Interviewer: The target is a winged helix-turn-helix domain-containing protein from Bacteroides: MEIHLANLRYVYDSHEFYVDDRKIQVRPQSASLLLLFLKAPYYTVTKEEIISSLWRQGDSNAGDRVRRALSDLRAFFRENSVNLSIESSGYVHSLAVLKR

The starting antibody Fv, numbered sequentially along each chain, is: VH: EVKLEESGGGLVQPGGSMKLSCAASGFTLSDYPMNWVRQSPEKGLEWVAEIGNAANAGAIYYAESVKERFTILRDDSKSSVYLQMNSLRAEDTGIYYCSRLPIKITEGRYIFMDVWGAGTTVTVSS VL: DIQMTQSPTSLSASVGETVTITCRTSENLLFGLTWYQQKQGKSPQVLVYNNKYLADGVPSRFSGSGSGTQYSLKINSLQPEDFGTYYCQHMVFFLSTFGGGTKLEIK

Predicted starting complex, target first:
Amino acid sequence: MEIHLANLRYVYDSHEFYVDDRKIQVRPQSASLLLLFLKAPYYTVTKEEIISSLWRQGDSNAGDRVRRALSDLRAFFRENSVNLSIESSGYVHSLAVLKR
Amino acid sequence: EVKLEESGGGLVQPGGSMKLSCAASGFTLSDYPMNWVRQSPEKGLEWVAEIGNAANAGAIYYAESVKERFTILRDDSKSSVYLQMNSLRAEDTGIYYCSRLPIKITEGRYIFMDVWGAGTTVTVSS
Amino acid sequence: DIQMTQSPTSLSASVGETVTITCRTSENLLFGLTWYQQKQGKSPQVLVYNNKYLADGVPSRFSGSGSGTQYSLKINSLQPEDFGTYYCQHMVFFLSTFGGGTKLEIK
Repeated sequence: MEIHLANLRYVYDSHEFYVDDRKIQVRPQSASLLLLFLKAPYYTVTKEEIISSLWRQGDSNAGDRVRRALSDLRAFFRENSVNLSIESSGYVHSLAVLKR
Repeated sequence: EVKLEESGGGLVQPGGSMKLSCAASGFTLSDYPMNWVRQSPEKGLEWVAEIGNAANAGAIYYAESVKERFTILRDDSKSSVYLQMNSLRAEDTGIYYCSRLPIKITEGRYIFMDVWGAGTTVTVSS
Repeated sequence: DIQMTQSPTSLSASVGETVTITCRTSENLLFGLTWYQQKQGKSPQVLVYNNKYLADGVPSRFSGSGSGTQYSLKINSLQPEDFGTYYCQHMVFFLSTFGGGTKLEIK
């Protein structure tokens, strides 16, 4: 099974990511966060879902860790020319396909 | 009134083909991902296929048991979802439901199939 | 795929009794667990979503609980309308898995 979004492709059985059909390496945390988005309906997740998926427990620093993880994933999109952005509104975050 | 109505079921021989239809009314079909779920006495409820709307990039997914034999389709202008079934087998026998996936994104997540049709029966037998 | 194991497969109980149905999963669930009720000859209807929240119109005698790989549906003070089949479900966008069902019958 493969998941396709914009120019990103994920191969479920091999856990491999491709951008424009080039295999890319993704840091473990960014890979986990990206997969959480791809598994979510409308590619939309909540802050609570991010915390529980990445760290299993929230604490007083969880908000800072979420912001850092999202920032790292945004940087990953820029560095690898992935045509995706992360749009945030309050407690929810969504992948959106960039228009050029 | 929000409603889903399946049709197109019946008796078919093994190896045959059949197309199911799901007519939606009372809501805008293009706003929702849609599913087919089947039911048999032996397996209970079994998810068959999902078709995303534009917000989900029109993504289509199948259960492994029906992959490459079944095709899910949507026609938002006709408020309809379809299931084309080819190379039918005895184990495909059952009641086929279409269902709607409403996704409310608030604090907490609501993922469930909130509207189901009454079902259409498919019998695959010699 | 996530395997969903419901127990018991069937049970008999009297009106007024309290019963518990369980669902075990092969791995932790991403978006929580949903419970459906299906009465004879009807399509399924959602009962509990995200482990513990009651759907609109569901009586408070129903409650869901659990986390990780173990989940329960409890029905306090059974009523005649509660008999039927109960299914647990896990769903991500591209994959939905149902448990095998639990048939609840009048003793």

Designer: All structures and binding outcomes here are computed predictions, not measurements.

Interviewer: Can you tell me whether the first trial, heavy E107K + light F94Q, makes a weaker binder?

Designer: Not weaker; it is predicted to be far stronger, and becomes the baseline. The starting design has no reliable placement on the target, whereas this one does. Light Gln94 hydrogen-bonds to the backbone of target Ala40 and Tyr42 and rests against Pro41 and Tyr43. Its amide plausibly anchors that loop as phenylalanine cannot. Heavy Lys107 makes no lasting contact, though its contribution cannot be separated out.

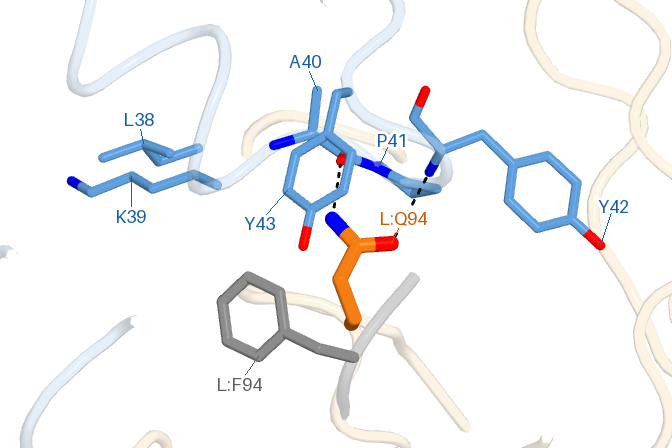
Light F94Q beside target Ala40 to Tyr43, with the old binder overlaid on the new pose, the old side chain gray, the new orange and target residues blue. Here and below, any dashes link polar atoms that lie close in one sampled model; only those that persist from model to model count as bonds in the text.

Interviewer: Does heavy N56Y + light Q94W weaken the interaction?

Designer: Yes, the predicted interaction weakens greatly. Heavy Tyr56 adds a hydrogen bond to the backbone of target Tyr42, but light Trp94 gives up glutamine's backbone bonds and lies against target Met1, Ile3, Tyr12 and Lys39. The pose shifts, and hydrogen bonds to target Tyr12 and Tyr43 disappear. Extra bulk seems a poor exchange for those polar contacts.

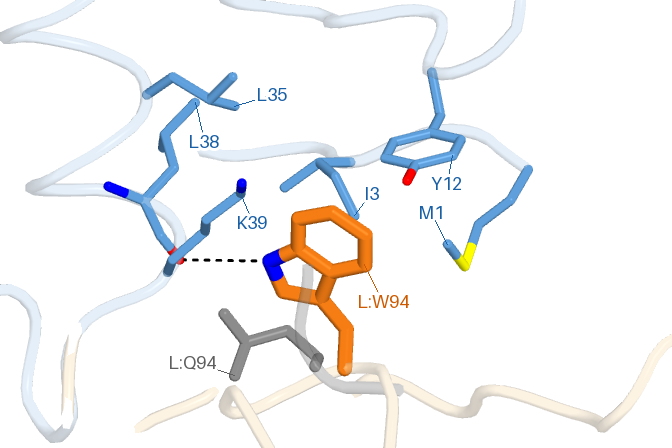
Light Q94W near target Met1, Ile3, Tyr12 and Lys39, with the old binder overlaid on the new pose.

Interviewer: Does heavy R109Q + light L30K + light F93A gain or lose affinity against the baseline?

Designer: It loses a great deal of predicted affinity, and no convincing pose remains. In the baseline, light Phe93 covers a largely hydrophobic target patch including Ile3, Tyr12, Leu35 and Leu38, while heavy Arg109 forms a salt bridge with target Glu49. Alanine lacks the ring and glutamine the charge. Light Leu30 only grazes the target, though lysine there might repel target Lys39.

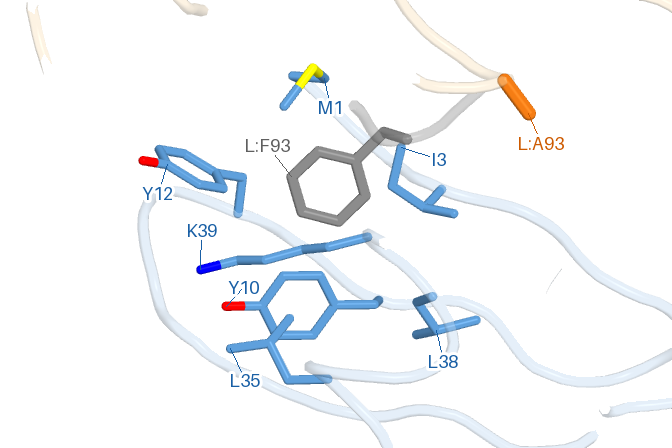
Light F93A overlaid on the earlier pose, near target Ile3, Tyr12, Leu35 and Leu38.

Interviewer: True or false: heavy A54E + heavy I103Y + light M91R costs some binding.

Designer: False; a large gain is predicted, and all three join the baseline. Heavy Tyr103 contacts target Pro41 and Tyr42, where isoleucine reaches only Tyr42. Light Arg91 trades methionine's contact with target Pro41 for Tyr42, and light Glu27 gains a salt bridge with target Lys39. Heavy position 54 stays out of steady contact. A snugger fit around the loop may help, apparently outweighing a new approach between like-charged light Asp1 and target Asp13.

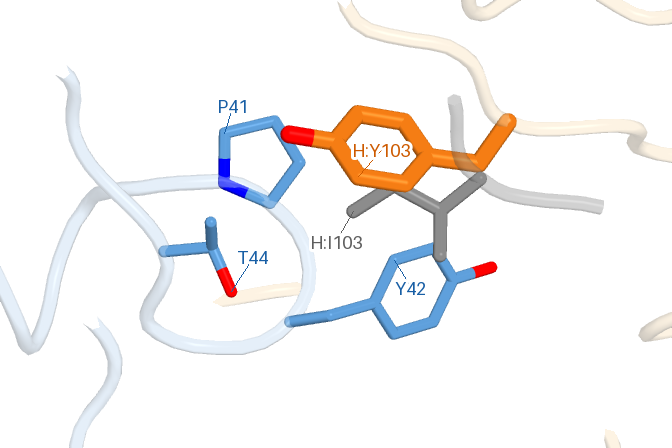
Heavy I103Y with target Pro41, Tyr42 and Thr44.

Interviewer: What about heavy R109S + light F93Q? Worth it?

Designer: Probably not; binding is predicted to fall. Heavy Ser109 loses arginine's salt bridge to target Glu49 and its hydrogen bond to the Thr44 backbone. Light Gln93 keeps the backbone pairing with target Lys39 and bonds to the Leu38 backbone, but abandons most of the hydrophobic patch. The pose shifts, and either mutation could be responsible.

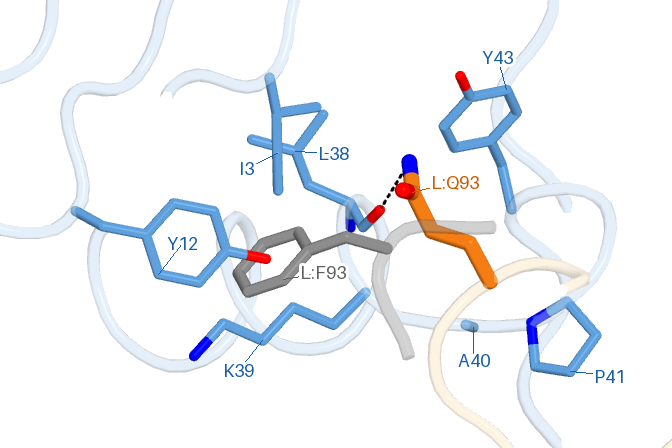
Light F93Q with target Ile3, Tyr12, Leu38 and Lys39.

Interviewer: Would heavy I111Y + light L30S be expected to raise or lower binding?

Designer: Lower it, most likely. Heavy Ile111 sits against target Pro41, which tyrosine only brushes, suggesting the ring fits less well. Light Ser30 keeps just a trace of leucine's already faint contacts. The salt bridge from light Glu27 to target Lys39 also goes.

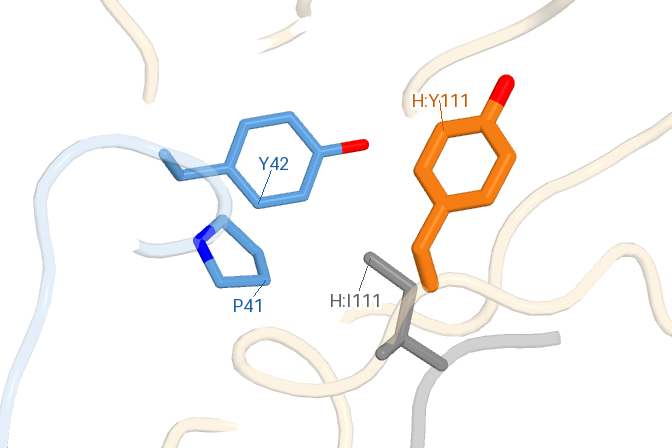
Heavy I111Y with target Pro41 and Tyr42.

Interviewer: I wonder whether heavy R109D + light F31I makes a weaker binder.

Designer: Yes, a weaker one in the predictions. Heavy Asp109 loses arginine's contacts, and its negative charge is ill suited to target Glu49. Light Phe31 spans target Leu36, Lys39, Ala40, Pro41, Val45 and Glu49, whereas isoleucine reaches only Pro41. Both losses plausibly matter.

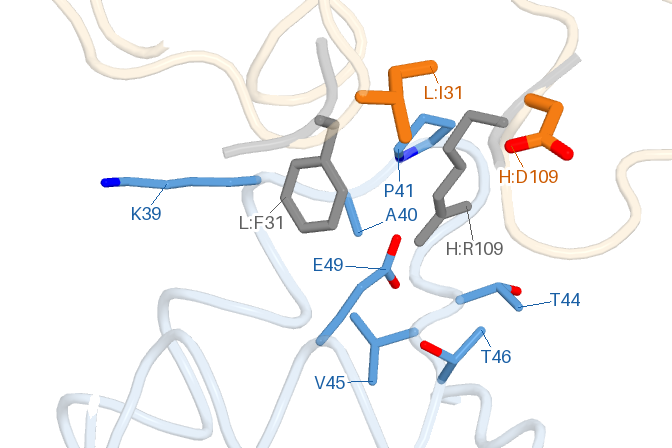
Light F31I + heavy R109D with target Lys39, Pro41, Thr44, Val45 and Glu49.

Interviewer: Does light Y53N + light V92I weaken the interaction?

Designer: No, the modelled interaction tightens, and both mutations enter the baseline. Light Ile92 leans on target Lys39 as valine does, and light Ile2 picks up a contact with target Met1. Light position 53 has no stable contact before or after. These small differences do not clearly explain the gain.

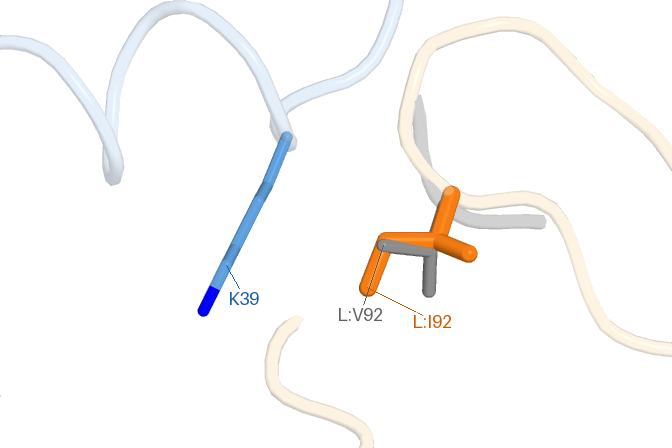
Light V92I with target Lys39.

Interviewer: Does light R91A + light F93W gain or lose affinity?

Designer: Predicted affinity drops sharply, with no dependable pose. Alanine removes the light Arg91 side chain that lies against target Tyr42. Tryptophan may be too large for the patch light Phe93 occupies, although the paired mutations leave that unproven.

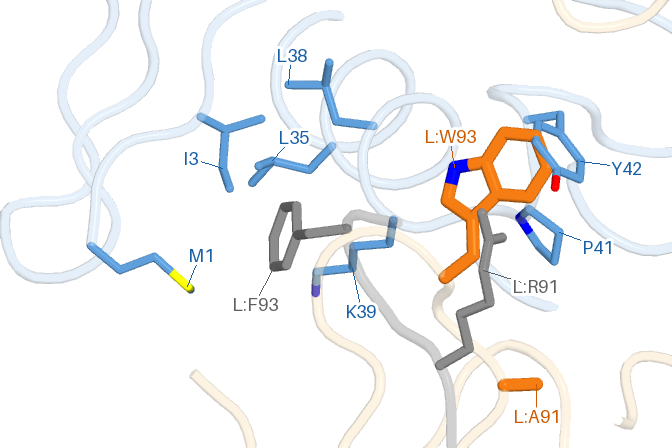
Light F93W + light R91A overlaid on the earlier pose, near target Ile3, Leu38, Lys39 and Tyr42.

Interviewer: True or false: heavy E50D + heavy Y103T + light I92R costs binding.

Designer: True, a large loss is predicted. Heavy Asp50 preserves the hydrogen bond to target Tyr42, but heavy Thr103 lets go of Pro41 and Tyr42. Light Arg92 still contacts target Lys39, now setting like charges together. That, and the lost salt bridge from heavy Arg109 to target Glu49, may account for the fall.

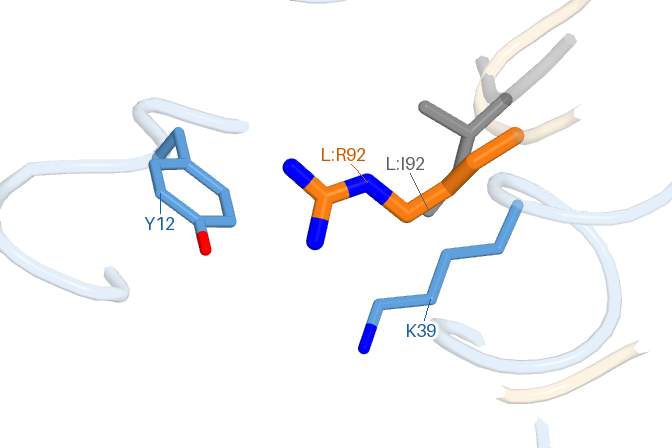
Light I92R with target Tyr12 and Lys39.

Interviewer: Is heavy E50Q + heavy N56Q worth it?

Designer: Probably not; binding is predicted to fall steeply. Heavy Gln50 loses glutamate's hydrogen bond to target Tyr42, while heavy Gln56 touches that residue as asparagine does. Heavy Tyr103 also comes away from target Pro41 and Tyr42. The contacts around the loop rearrange, but no single loss clearly explains so large a drop.

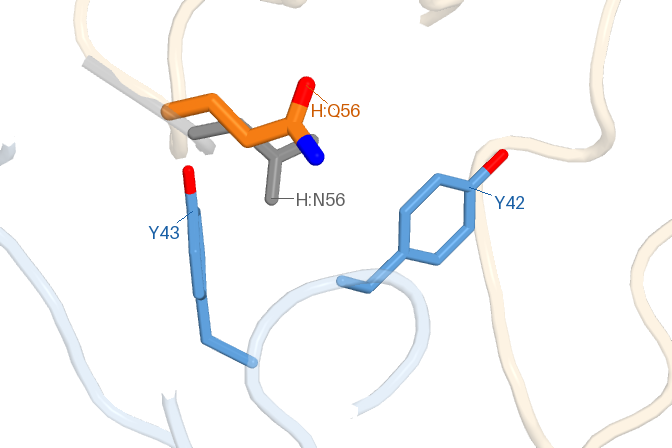
Heavy N56Q near target Tyr42 and Tyr43, with the old binder overlaid on the new pose.

Interviewer: Would light F31W + light I92S + light F93E be expected to raise or lower binding?

Designer: Lower it, most likely by a lot, and the binder's placement becomes uncertain. All three original residues contact target Lys39, and both phenylalanines cover broad surfaces. Glutamate would put a charge on the hydrophobic patch, serine offers less packing surface, and tryptophan may crowd its site.

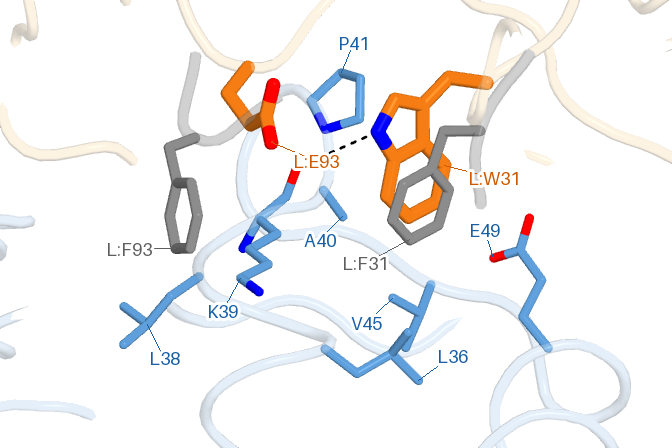
Light F31W + light F93E with target Leu36, Leu38, Lys39, Pro41 and Val45.

Interviewer: Can you tell me if light L30R + light F93P + light L95S makes a weaker binder?

Designer: Yes, it is predicted to be far weaker, again without a trustworthy pose. Light Leu30 and Leu95 merely skim target Leu36 and Met1, respectively, so suspicion falls on light Pro93. Proline lacks both the aromatic ring and a backbone NH, which could disrupt the pairing with target Lys39.

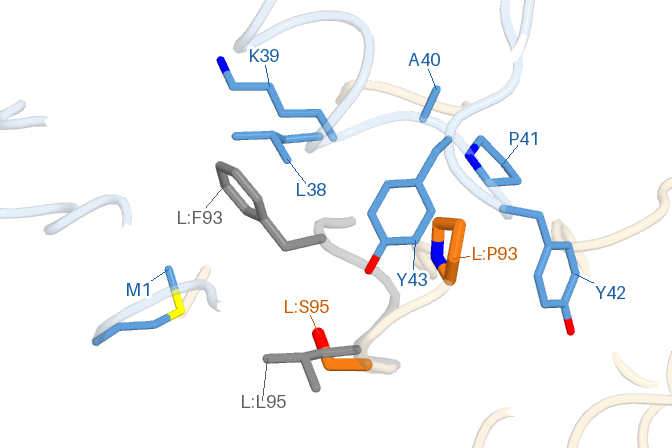
Light F93P + light L95S overlaid on the earlier pose, near target Met1, Leu38 and Lys39.

Interviewer: Does heavy N56A + heavy Y103V weaken the interaction?

Designer: No, the predicted interaction is essentially unaffected, and the baseline stays. Both smaller residues still touch target Tyr42, although heavy Val103 no longer reaches Pro41. Neither original side chain appears essential.

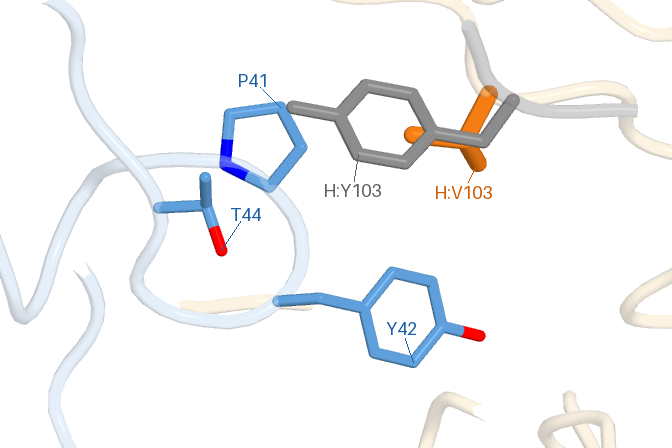
Heavy Y103V with target Pro41, Tyr42 and Thr44.

Interviewer: Does heavy Y103D + light L30I + light R91Y gain or lose affinity?

Designer: Neither; predicted affinity is about the same, so the baseline stands. Heavy Asp103 leaves target Pro41 and Tyr42, and heavy Glu50 loses its hydrogen bond. However, light Tyr91 contacts target Pro41 in place of Tyr42, while heavy Pro102 and Ile111 pick up Tyr42, perhaps compensating. Light position 30 remains marginal.

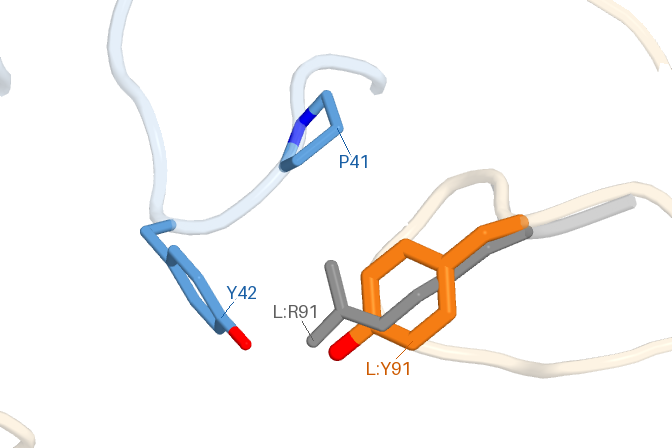
Light R91Y with target Pro41 and Tyr42.

Interviewer: Which design is best overall?

Designer: The baseline from the eighth trial, predicted to bind far better than the start. It carries heavy A54E + I103Y + E107K and light Y53N + M91R + V92I + F94Q: VH: EVKLEESGGGLVQPGGSMKLSCAASGFTLSDYPMNWVRQSPEKGLEWVAEIGNEANAGAIYYAESVKERFTILRDDSKSSVYLQMNSLRAEDTGIYYCSRLPYKITKGRYIFMDVWGAGTTVTVSS VL: DIQMTQSPTSLSASVGETVTITCRTSENLLFGLTWYQQKQGKSPQVLVYNNKNLADGVPSRFSGSGSGTQYSLKINSLQPEDFGTYYCQHRIFQLSTFGGGTKLEIK

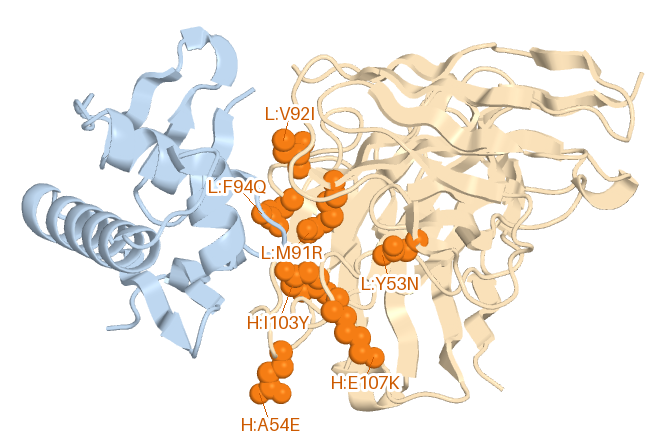
The whole final complex, with the target pale blue, the binder pale orange and side chains that differ from the start as orange spheres.

Interviewer: What does this target want from a binder?

Designer: Every trial combines mutations, so individual roles are inferred. The predictions favor phenylalanine at light 93 on the hydrophobic patch around target Ile3, Tyr12 and Leu38, and another at light 31 spanning target Leu36, Pro41 and Val45. They favor glutamine at light 94 to hydrogen-bond the target loop's backbone, and arginine at heavy 109 opposite target Glu49. Aliphatic side chains suit light 92, against target Lys39, and heavy 111, against target Pro41.

Target Pro41 and Tyr42 seem to need covering, but the partners can vary: heavy 56, heavy 103 and light 91 each accept some replacements, while glutamate remains the safest choice at heavy 50. The predictions argue against replacing either light-chain phenylalanine, putting a bulky aromatic at light 94, removing the positive charge at heavy 109, or adding one beside target Lys39.